A two-helix minibinder against ribosomal RNA small subunit methyltransferase I

The binder covered a surface of Mycobacterium tuberculosis ribosomal RNA small subunit methyltransferase I formed by a short helix, the strand before it and the loop after it, and reached toward a helical patch farther along the chain. All structures and binding effects described here were predicted by computer, and none was measured.

Target sequence: MSSGRLLLGATPLGQPSDASPRLAAALATADVVAAEDTRRVRKLAKALDIRIGGRVVSLFDRVEALRVTALLDAINNGATVLVVSDAGTPVISDPGYRLVAACIDAGVSVTCLPGPSAVTTALVISGLPAEKFCFEGFAPRKGAARRAWLAELAEERRTCVFFESPRRLAACLNDAVEQLGGARPAAICRELTKVHEEVVRGSLDELAIWAAGGVLGEITVVVAGAAPHAELSSLIAQVEEFVAAGIRVKDACSEVAAAHPGVRTRQLYDAVLQSRRETGGPAQP

Starting binder: DEIEREFRRRIRRALRMLGRGIRRATRIMLFQYRNNPDGKDNEEIVEEFLERLAAILEAARRRMLQIVREYIRAKRRQRRRRRRR

Predicted structure:
Amino acid sequence: MSSGRLLLGATPLGQPSDASPRLAAALATADVVAAEDTRRVRKLAKALDIRIGGRVVSLFDRVEALRVTALLDAINNGATVLVVSDAGTPVISDPGYRLVAACIDAGVSVTCLPGPSAVTTALVISGLPAEKFCFEGFAPRKGAARRAWLAELAEERRTCVFFESPRRLAACLNDAVEQLGGARPAAICRELTKVHEEVVRGSLDELAIWAAGGVLGEITVVVAGAAPHAELSSLIAQVEEFVAAGIRVKDACSEVAAAHPGVRTRQLYDAVLQSRRETGGPAQP
Amino acid sequence: DEIEREFRRRIRRALRMLGRGIRRATRIMLFQYRNNPDGKDNEEIVEEFLERLAAILEAARRRMLQIVREYIRAKRRQRRRRRRR
């Protein structure tokens, strides 16, 4: 029984020197290099001054199913197969998932050669909370599908990361303003690790201004999670400020509710009364 | 005066993004002029710059108008509350 294996190699985003020594070694020694774009992997190898020692085959969405059987057979015969994407970590919005799943089902060794990732790079430089996050893939191309997809994200409390094309970014941000709210904090990262890298941080409204004239290059978008729905505690505190100024509780609830669509005066009044009971506040009229 | 402070903050941020957008459009135009990778004549390069500029200005106009409207509504609510006393 030969001990073939599958290696998932993370590739540079834009600086060849970000290639790990383990990736460089695997490019030279793997029996098969399965690449999303075979021209790009050969260009990377040339930039690293490495001669790829094995076969180079394409592995992209339309051909992945066709390649899985052959690549798994090679591994079962003792081959080392290296999978790379055009940039960053394979499988993350890139082909390779079917091959990984097939290898796991077959009991084949699968490991990753760690390295660059646009997702984590954008996340950490965005200035947005990074402890919990979602990666949402590529924004849909069609406007109706994109708006529906953004609507599903509107209530997500974790920071969301997604990719978008430069051509569609302006329209995508306009849709995001409508679906997530223009005040939502976000960051646009373009051309990560490259000479003209740019990170623009602001609310979605502000970023829509910036993007309206068109942008170039590869885009990663980071959007803050939804704030907790205007917590009733925040609205209760506003009510209590009005009451402290001499306004009757019900009138204060009416004024606060009027400023917050979707909040009714009765709902807020009940919440205020409940809050006072829980804190042991003074008796109320 | 928190309403006024918030209004000023929002206007300043919109103006900052307008400036960044204009600088980007200018950089693209100058790159096209210096390097001409697409084989465009100078009139085409200028026309594209003006189209980018118009888009940026319109987006900023819409955003600032929204900010002004929200400010006016907030001030109206503040005035109504004072009269009820």

Binder residues ran from 1 to 85, so every higher number belongs to the target. Each trial was built on and compared with the template, the best design up to that point.

Trial 1. With glutamine in place of Arg20, glutamate in place of Arg24, valine in place of Arg52 and tyrosine in place of Arg84, computed binding went down sharply. No reliable complex emerged. Arg20 and Arg24 had formed salt bridges with the target's Glu198, and Arg52 had hydrogen-bonded to the Gly213 backbone. Removing positive charge and adding an acid near Glu198 may have been costly, though no replacement was tested separately.

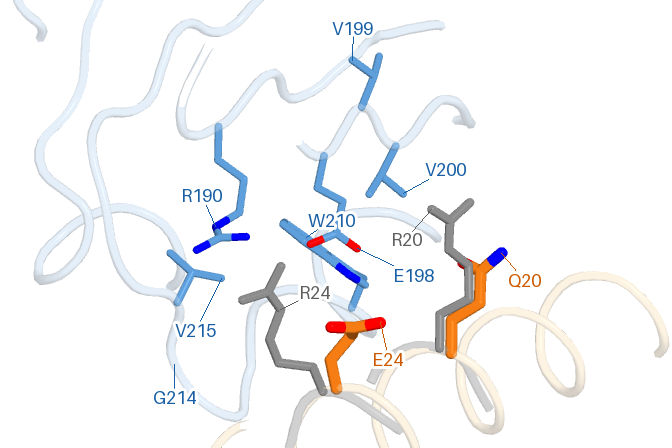
Glutamate at 24 and glutamine at 20, overlaid on the template's pose near Arg190, Glu198 and Trp210, with old side chains gray, new ones orange and target residues blue. These views use one predicted model apiece and draw its polar contacts as dashes; a bond that most other predictions lack is treated as absent in the text.

Trial 2. Tryptophan in place of Ala60 was predicted to impair binding severely. The alanine had rested against the target's Ile209, and the variant could not be placed with confidence. A space suited to a methyl group probably had no room for an indole ring.

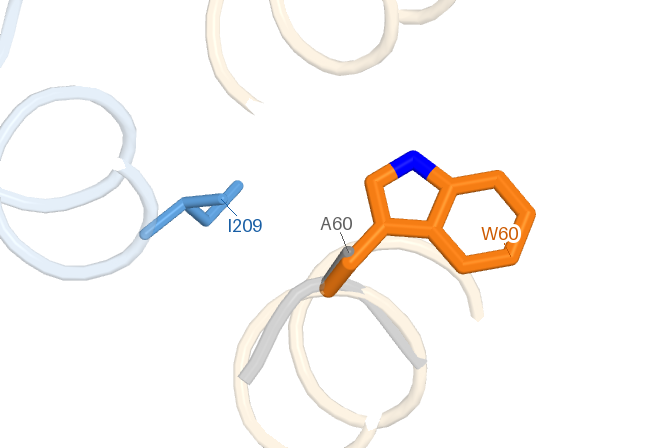
Tryptophan in place of Ala60, beside the target's Ile209.

Trial 3. Alanine in place of Gly21 improved predicted binding and entered the template. Glycine had only grazed the target's Trp210, whereas the added methyl group packed against it and may also have steadied the binder's first helix. Arg24 shifted from Arg190 and Glu198 to hydrogen-bond with the backbone of Trp210, Ala212 and Gly214.

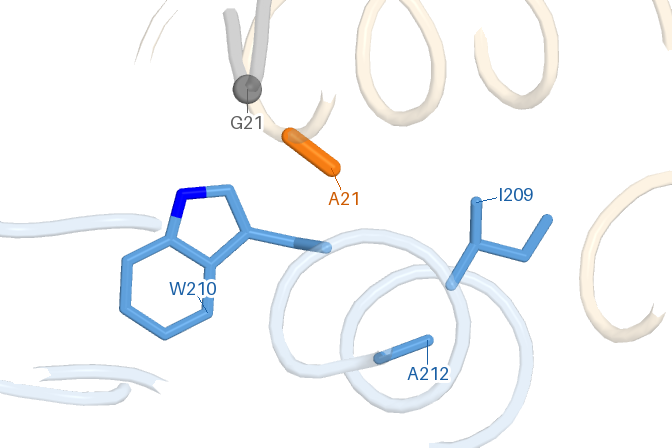
Alanine in place of Gly21, with the target's Ile209, Trp210 and Ala212.

Trial 4. A variant with tryptophan in place of Met17, aspartate in place of Arg52 and lysine in place of Arg63 scored far below the template. Its position on the target was uncertain. Met17 had nestled among Val200, Glu206, Ile209 and Trp210, where tryptophan may have been too large, but Arg52's contact with Gly213 and Arg63's salt bridge with Asp205 were also at stake.

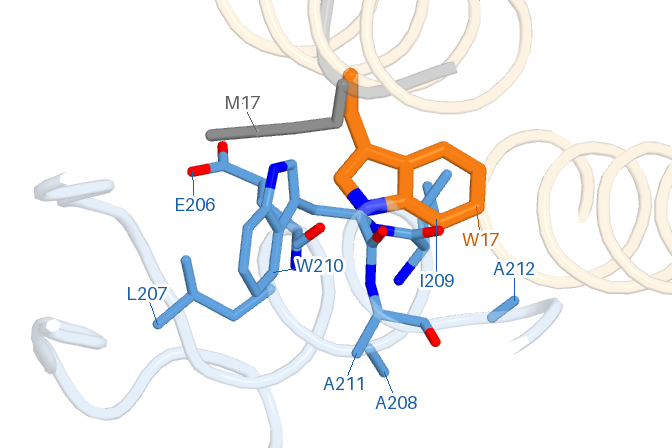
Tryptophan at 17, overlaid on the template's pose near Glu206, Ile209 and Trp210.

Trial 5. Leucine in place of Ala21, methionine in place of Arg24, alanine in place of Arg52 and lysine in place of Arg81 greatly reduced predicted binding. No dependable pose was found. Leucine may have crowded the target's Trp210, and methionine could not supply Arg24's hydrogen bonds, but the causes could not be separated.

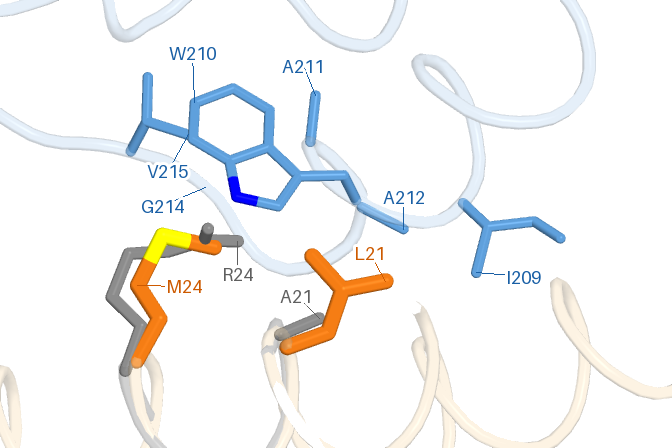
Methionine at 24 and leucine at 21, overlaid on the template's pose near Trp210, Gly214 and Val215.

Trial 6. Valine in place of Arg80 left predicted binding essentially unchanged, and the template stood. The arginine had brushed the target's Ile247, and the valine just reached Ala245. Neither seemed to contribute much.

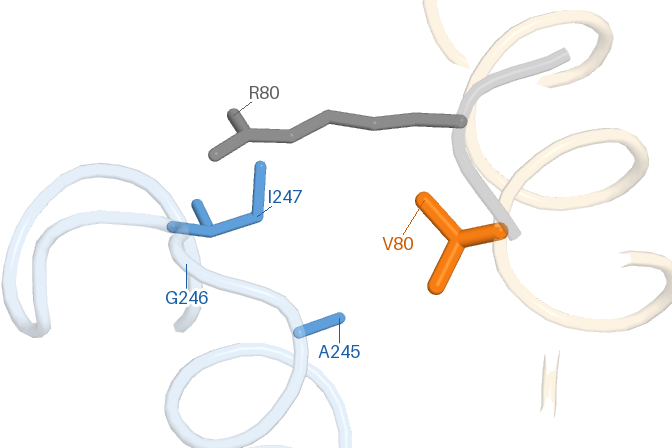
Valine in place of Arg80, near the target's Ala245 and Ile247.

Trial 7. With phenylalanine in place of Arg77, computed binding stayed about level, so the replacement was not kept. Arginine had hardly met the target's Glu255, while the ring lay against Phe242, Ile247, Asp251 and Glu255. The contacts did not explain why this broader packing brought no gain.

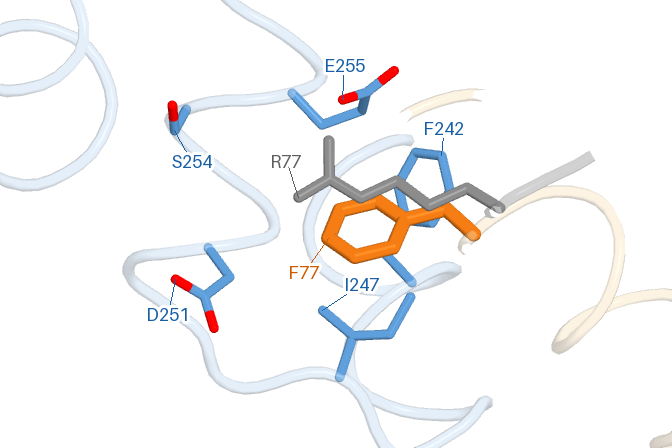
Phenylalanine in place of Arg77, with the target's Phe242, Ile247, Asp251 and Glu255.

Trial 8. The design with alanine in place of Ile56 was predicted to bind more weakly and was set aside. Isoleucine had covered the target's Ala212 and Gly213, but alanine only skimmed Ile209 and Ala212. Gains by Ala60 on Ile209 and Arg73 on Glu255 did not compensate, suggesting that position 56 needed more reach than a methyl group.

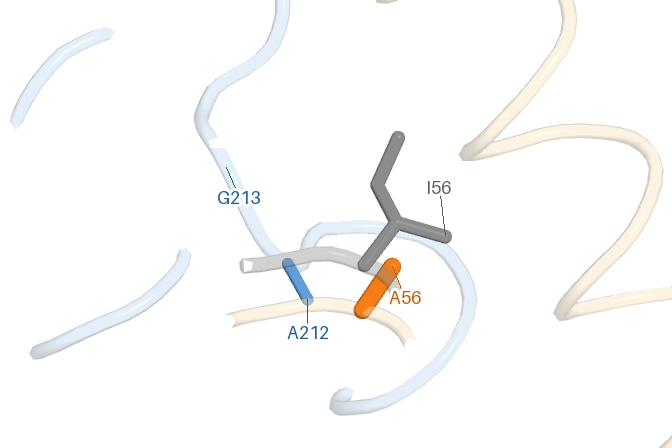
Alanine in place of Ile56, beside the target's Ala212 and Gly213.

Trial 9. Leucine in place of Arg24, asparagine in place of Gln66 and glycine in place of Arg77 made little difference to predicted binding, and the template stayed. Leucine gave up the hydrogen bonds to the target's backbone but packed against Trp210 and Val215, while Arg27 paired with Glu198, close to the like-charged Arg190. Positions 66 and 77 had little contact before or after. Arg24's hydrogen bonds thus appeared dispensable.

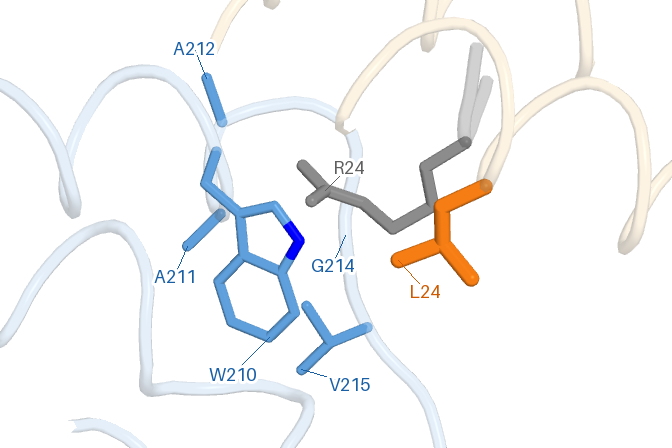
Leucine in place of Arg24, near the target's Trp210, Gly214 and Val215.

Trial 10. Computed binding went up with isoleucine in place of Thr26, asparagine in place of Ala59, phenylalanine in place of Arg77 and valine in place of Arg80, and all four were carried forward. Where alanine had made only glancing contacts, Asn59 hydrogen-bonded to the target's Asn174 and leaned on Ala212. Phe77 spread over the Phe242 and Ile247 patch, Val80 stayed marginal, Ile26 made no lasting contact, and Arg63 lost Asp205. The replacements at 77 and 80 had each been neutral alone, so the gain may have come from Asn59 or from the combination.

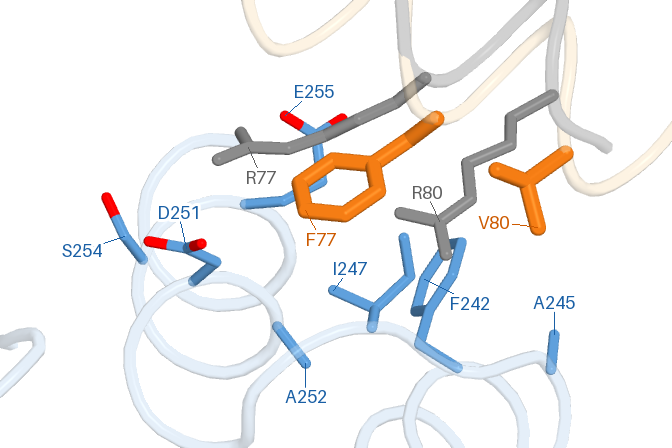
Phenylalanine at 77 and valine at 80, with the target's Phe242, Ala245, Ile247 and Glu255.

Trial 11. Serine in place of Asn59 scored above the template and was adopted. It exchanged the hydrogen bond to the target's Asn174 for one to the Ala208 backbone, and Arg63 again packed against Asp205. A short hydroxyl side chain may have let the helices settle together more comfortably.

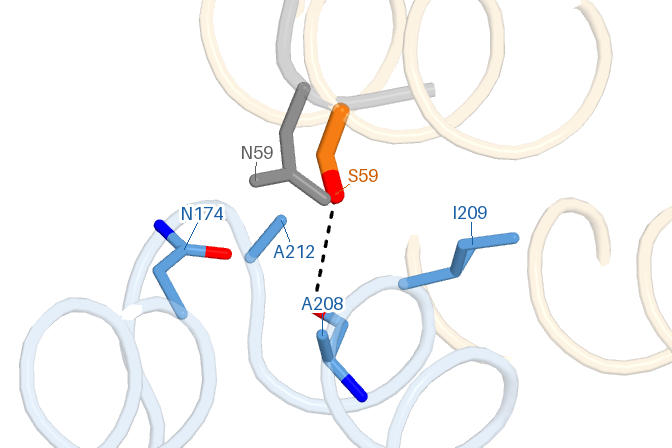
Serine in place of Asn59, near the target's Asn174, Ala208 and Ile209.

Trial 12. Phenylalanine in place of Met17, asparagine in place of Arg24, tyrosine in place of Phe31 and leucine in place of Arg63 were together predicted to improve binding, giving a new template. Phe17 kept methionine's contacts with the target's Val200, Glu206 and Ile209, though not Trp210. Leu63 lay across Asp205, Glu206 and Ile209, giving up arginine's hydrogen bond to Asn174. Asn24 scarcely reached Gly214, Tyr31 stayed clear of the target, and Arg10 lost a salt bridge with Asp205. Ser59 traded its hydrogen bond for contact with Ile209. Nonpolar packing around Ile209 plausibly outweighed the polar losses.

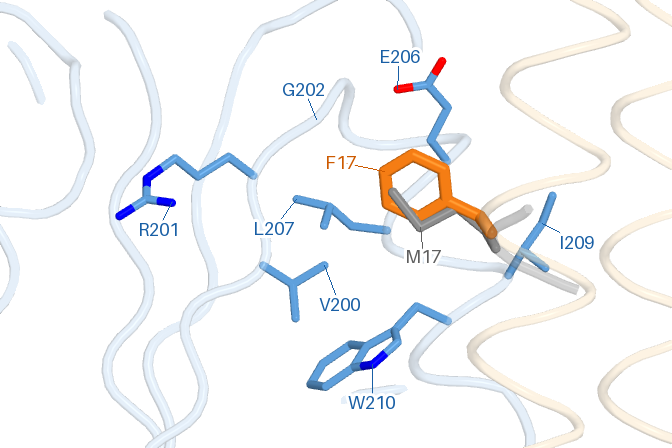
Phenylalanine in place of Met17, with the target's Val200, Glu206, Ile209 and Trp210.

Trial 13. Predicted binding was greatly reduced by tyrosine in place of Arg20, phenylalanine in place of Ala21, lysine in place of Arg76 and phenylalanine in place of Arg81. The complex could not be modelled reliably. Tyrosine could not retain Arg20's salt bridge with the target's Glu198, and a ring at 21 may have collided with Trp210, echoing the leucine of trial 5. Neither suspect was isolated.

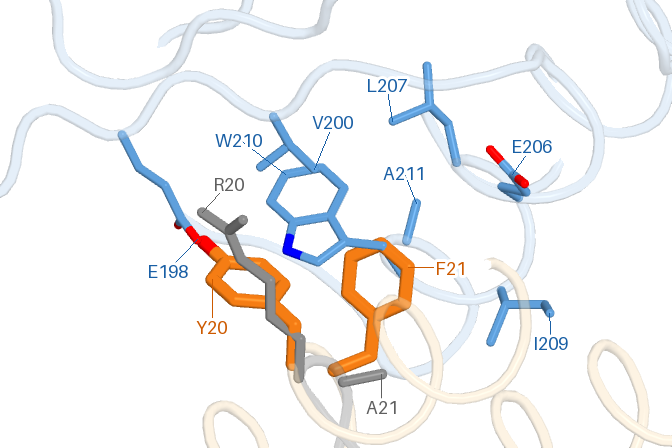
Tyrosine at 20 and phenylalanine at 21, overlaid on the template's pose near Glu198, Val200 and Trp210.

Trial 14. With tyrosine in place of Phe17, glutamate in place of Leu63 and serine in place of Ala74, the design was predicted to bind much more weakly. Tyr17 added contact with the target's Trp210 and a hydrogen bond to the Arg201 backbone, and Ser74 hydrogen-bonded to Glu255. Glu63, however, put a negative charge beside Asp205 where leucine had packed. Repulsion was the likeliest cause, although burying the tyrosine hydroxyl may also have carried a cost.

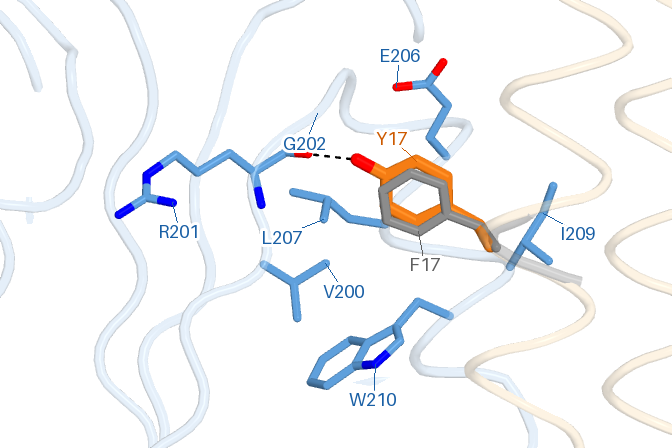
Tyrosine in place of Phe17, near the target's Val200, Arg201 and Trp210.

Trial 15. Threonine in place of Ile56, asparagine in place of Ser59 and lysine in place of Gln66 sent computed binding up, and this became the template. Thr56 kept contact with the target's Ala212 and added a hydrogen bond to the Ile209 backbone. Asn59 bonded to both Asn174 and the Ala208 backbone, and Lys66 formed a salt bridge with Asp205, which glutamine had not steadily reached. Leu18 also met Ile209, and a backbone hydrogen bond to Gly213 appeared at Ala25 as Arg52 lost its own. Serine had beaten asparagine in trial 11, so the preference at 59 may have depended on its neighbours, or the other replacements supplied the gain.

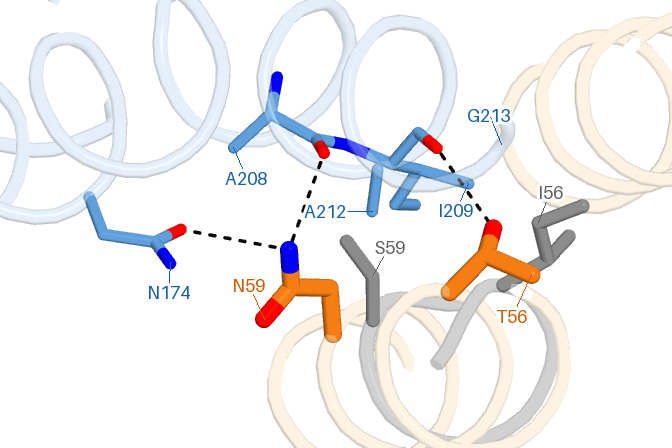
Asparagine at 59 and threonine at 56, with the target's Asn174, Ala208, Ile209 and Ala212.

Trial 16. Tyrosine in place of Phe77 left predicted binding about the same and was not adopted. The ring stayed on the target's Phe242 but left Ile247, Asp251, Ala252 and Glu255. Arg76 gained a salt bridge with Glu255, while Arg81 lost Phe242. As in trial 7, packing here seemed to matter little.

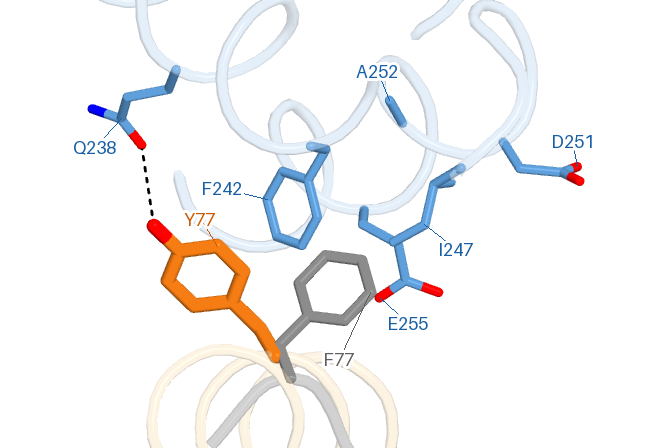
Tyrosine in place of Phe77, near the target's Phe242, Ile247 and Glu255.

The best design was that of trial 15, combining the replacements retained from trials 3, 10, 12 and 15. It scored far above the starting binder, and its interface was modelled with confidence.

Final binder: DEIEREFRRRIRRALRFLGRAIRNAIRIMLYQYRNNPDGKDNEEIVEEFLERLAATLENARRLMLKIVREYIRAKRFQRVRRRRR

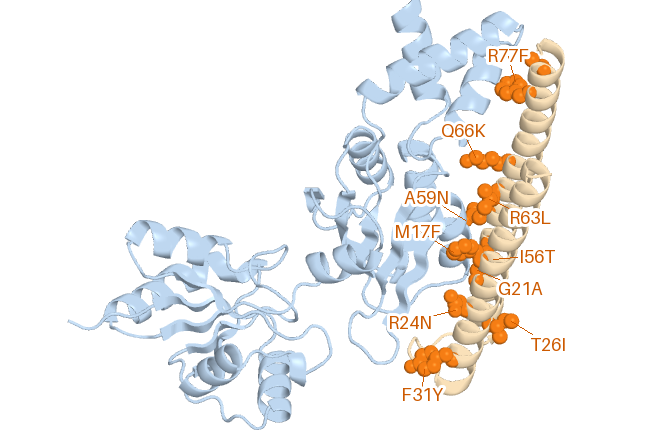
The final complex, with the target pale blue, the binder pale orange and side chains that differ from the start as orange spheres.

The predictions favored a close fit around the target's Ile209 and Trp210, with nonpolar side chains at binder positions 17, 18 and 63 and small alanines at 21 and 60. Position 56 did better with more than a methyl group, and threonine there and serine or asparagine at 59 could hydrogen-bond to the target's backbone. At the rim, the best design matched Glu206, Glu198 and Asp205 with Arg13, Arg20 and Lys66. Positions 24, 77 and 80 tolerated varied side chains. The predictions argued against bulk at 60 and, from combined replacements only, against bulk at 21, tryptophan at 17, loss of Arg20 or Arg52, and acids facing Glu198 or Asp205.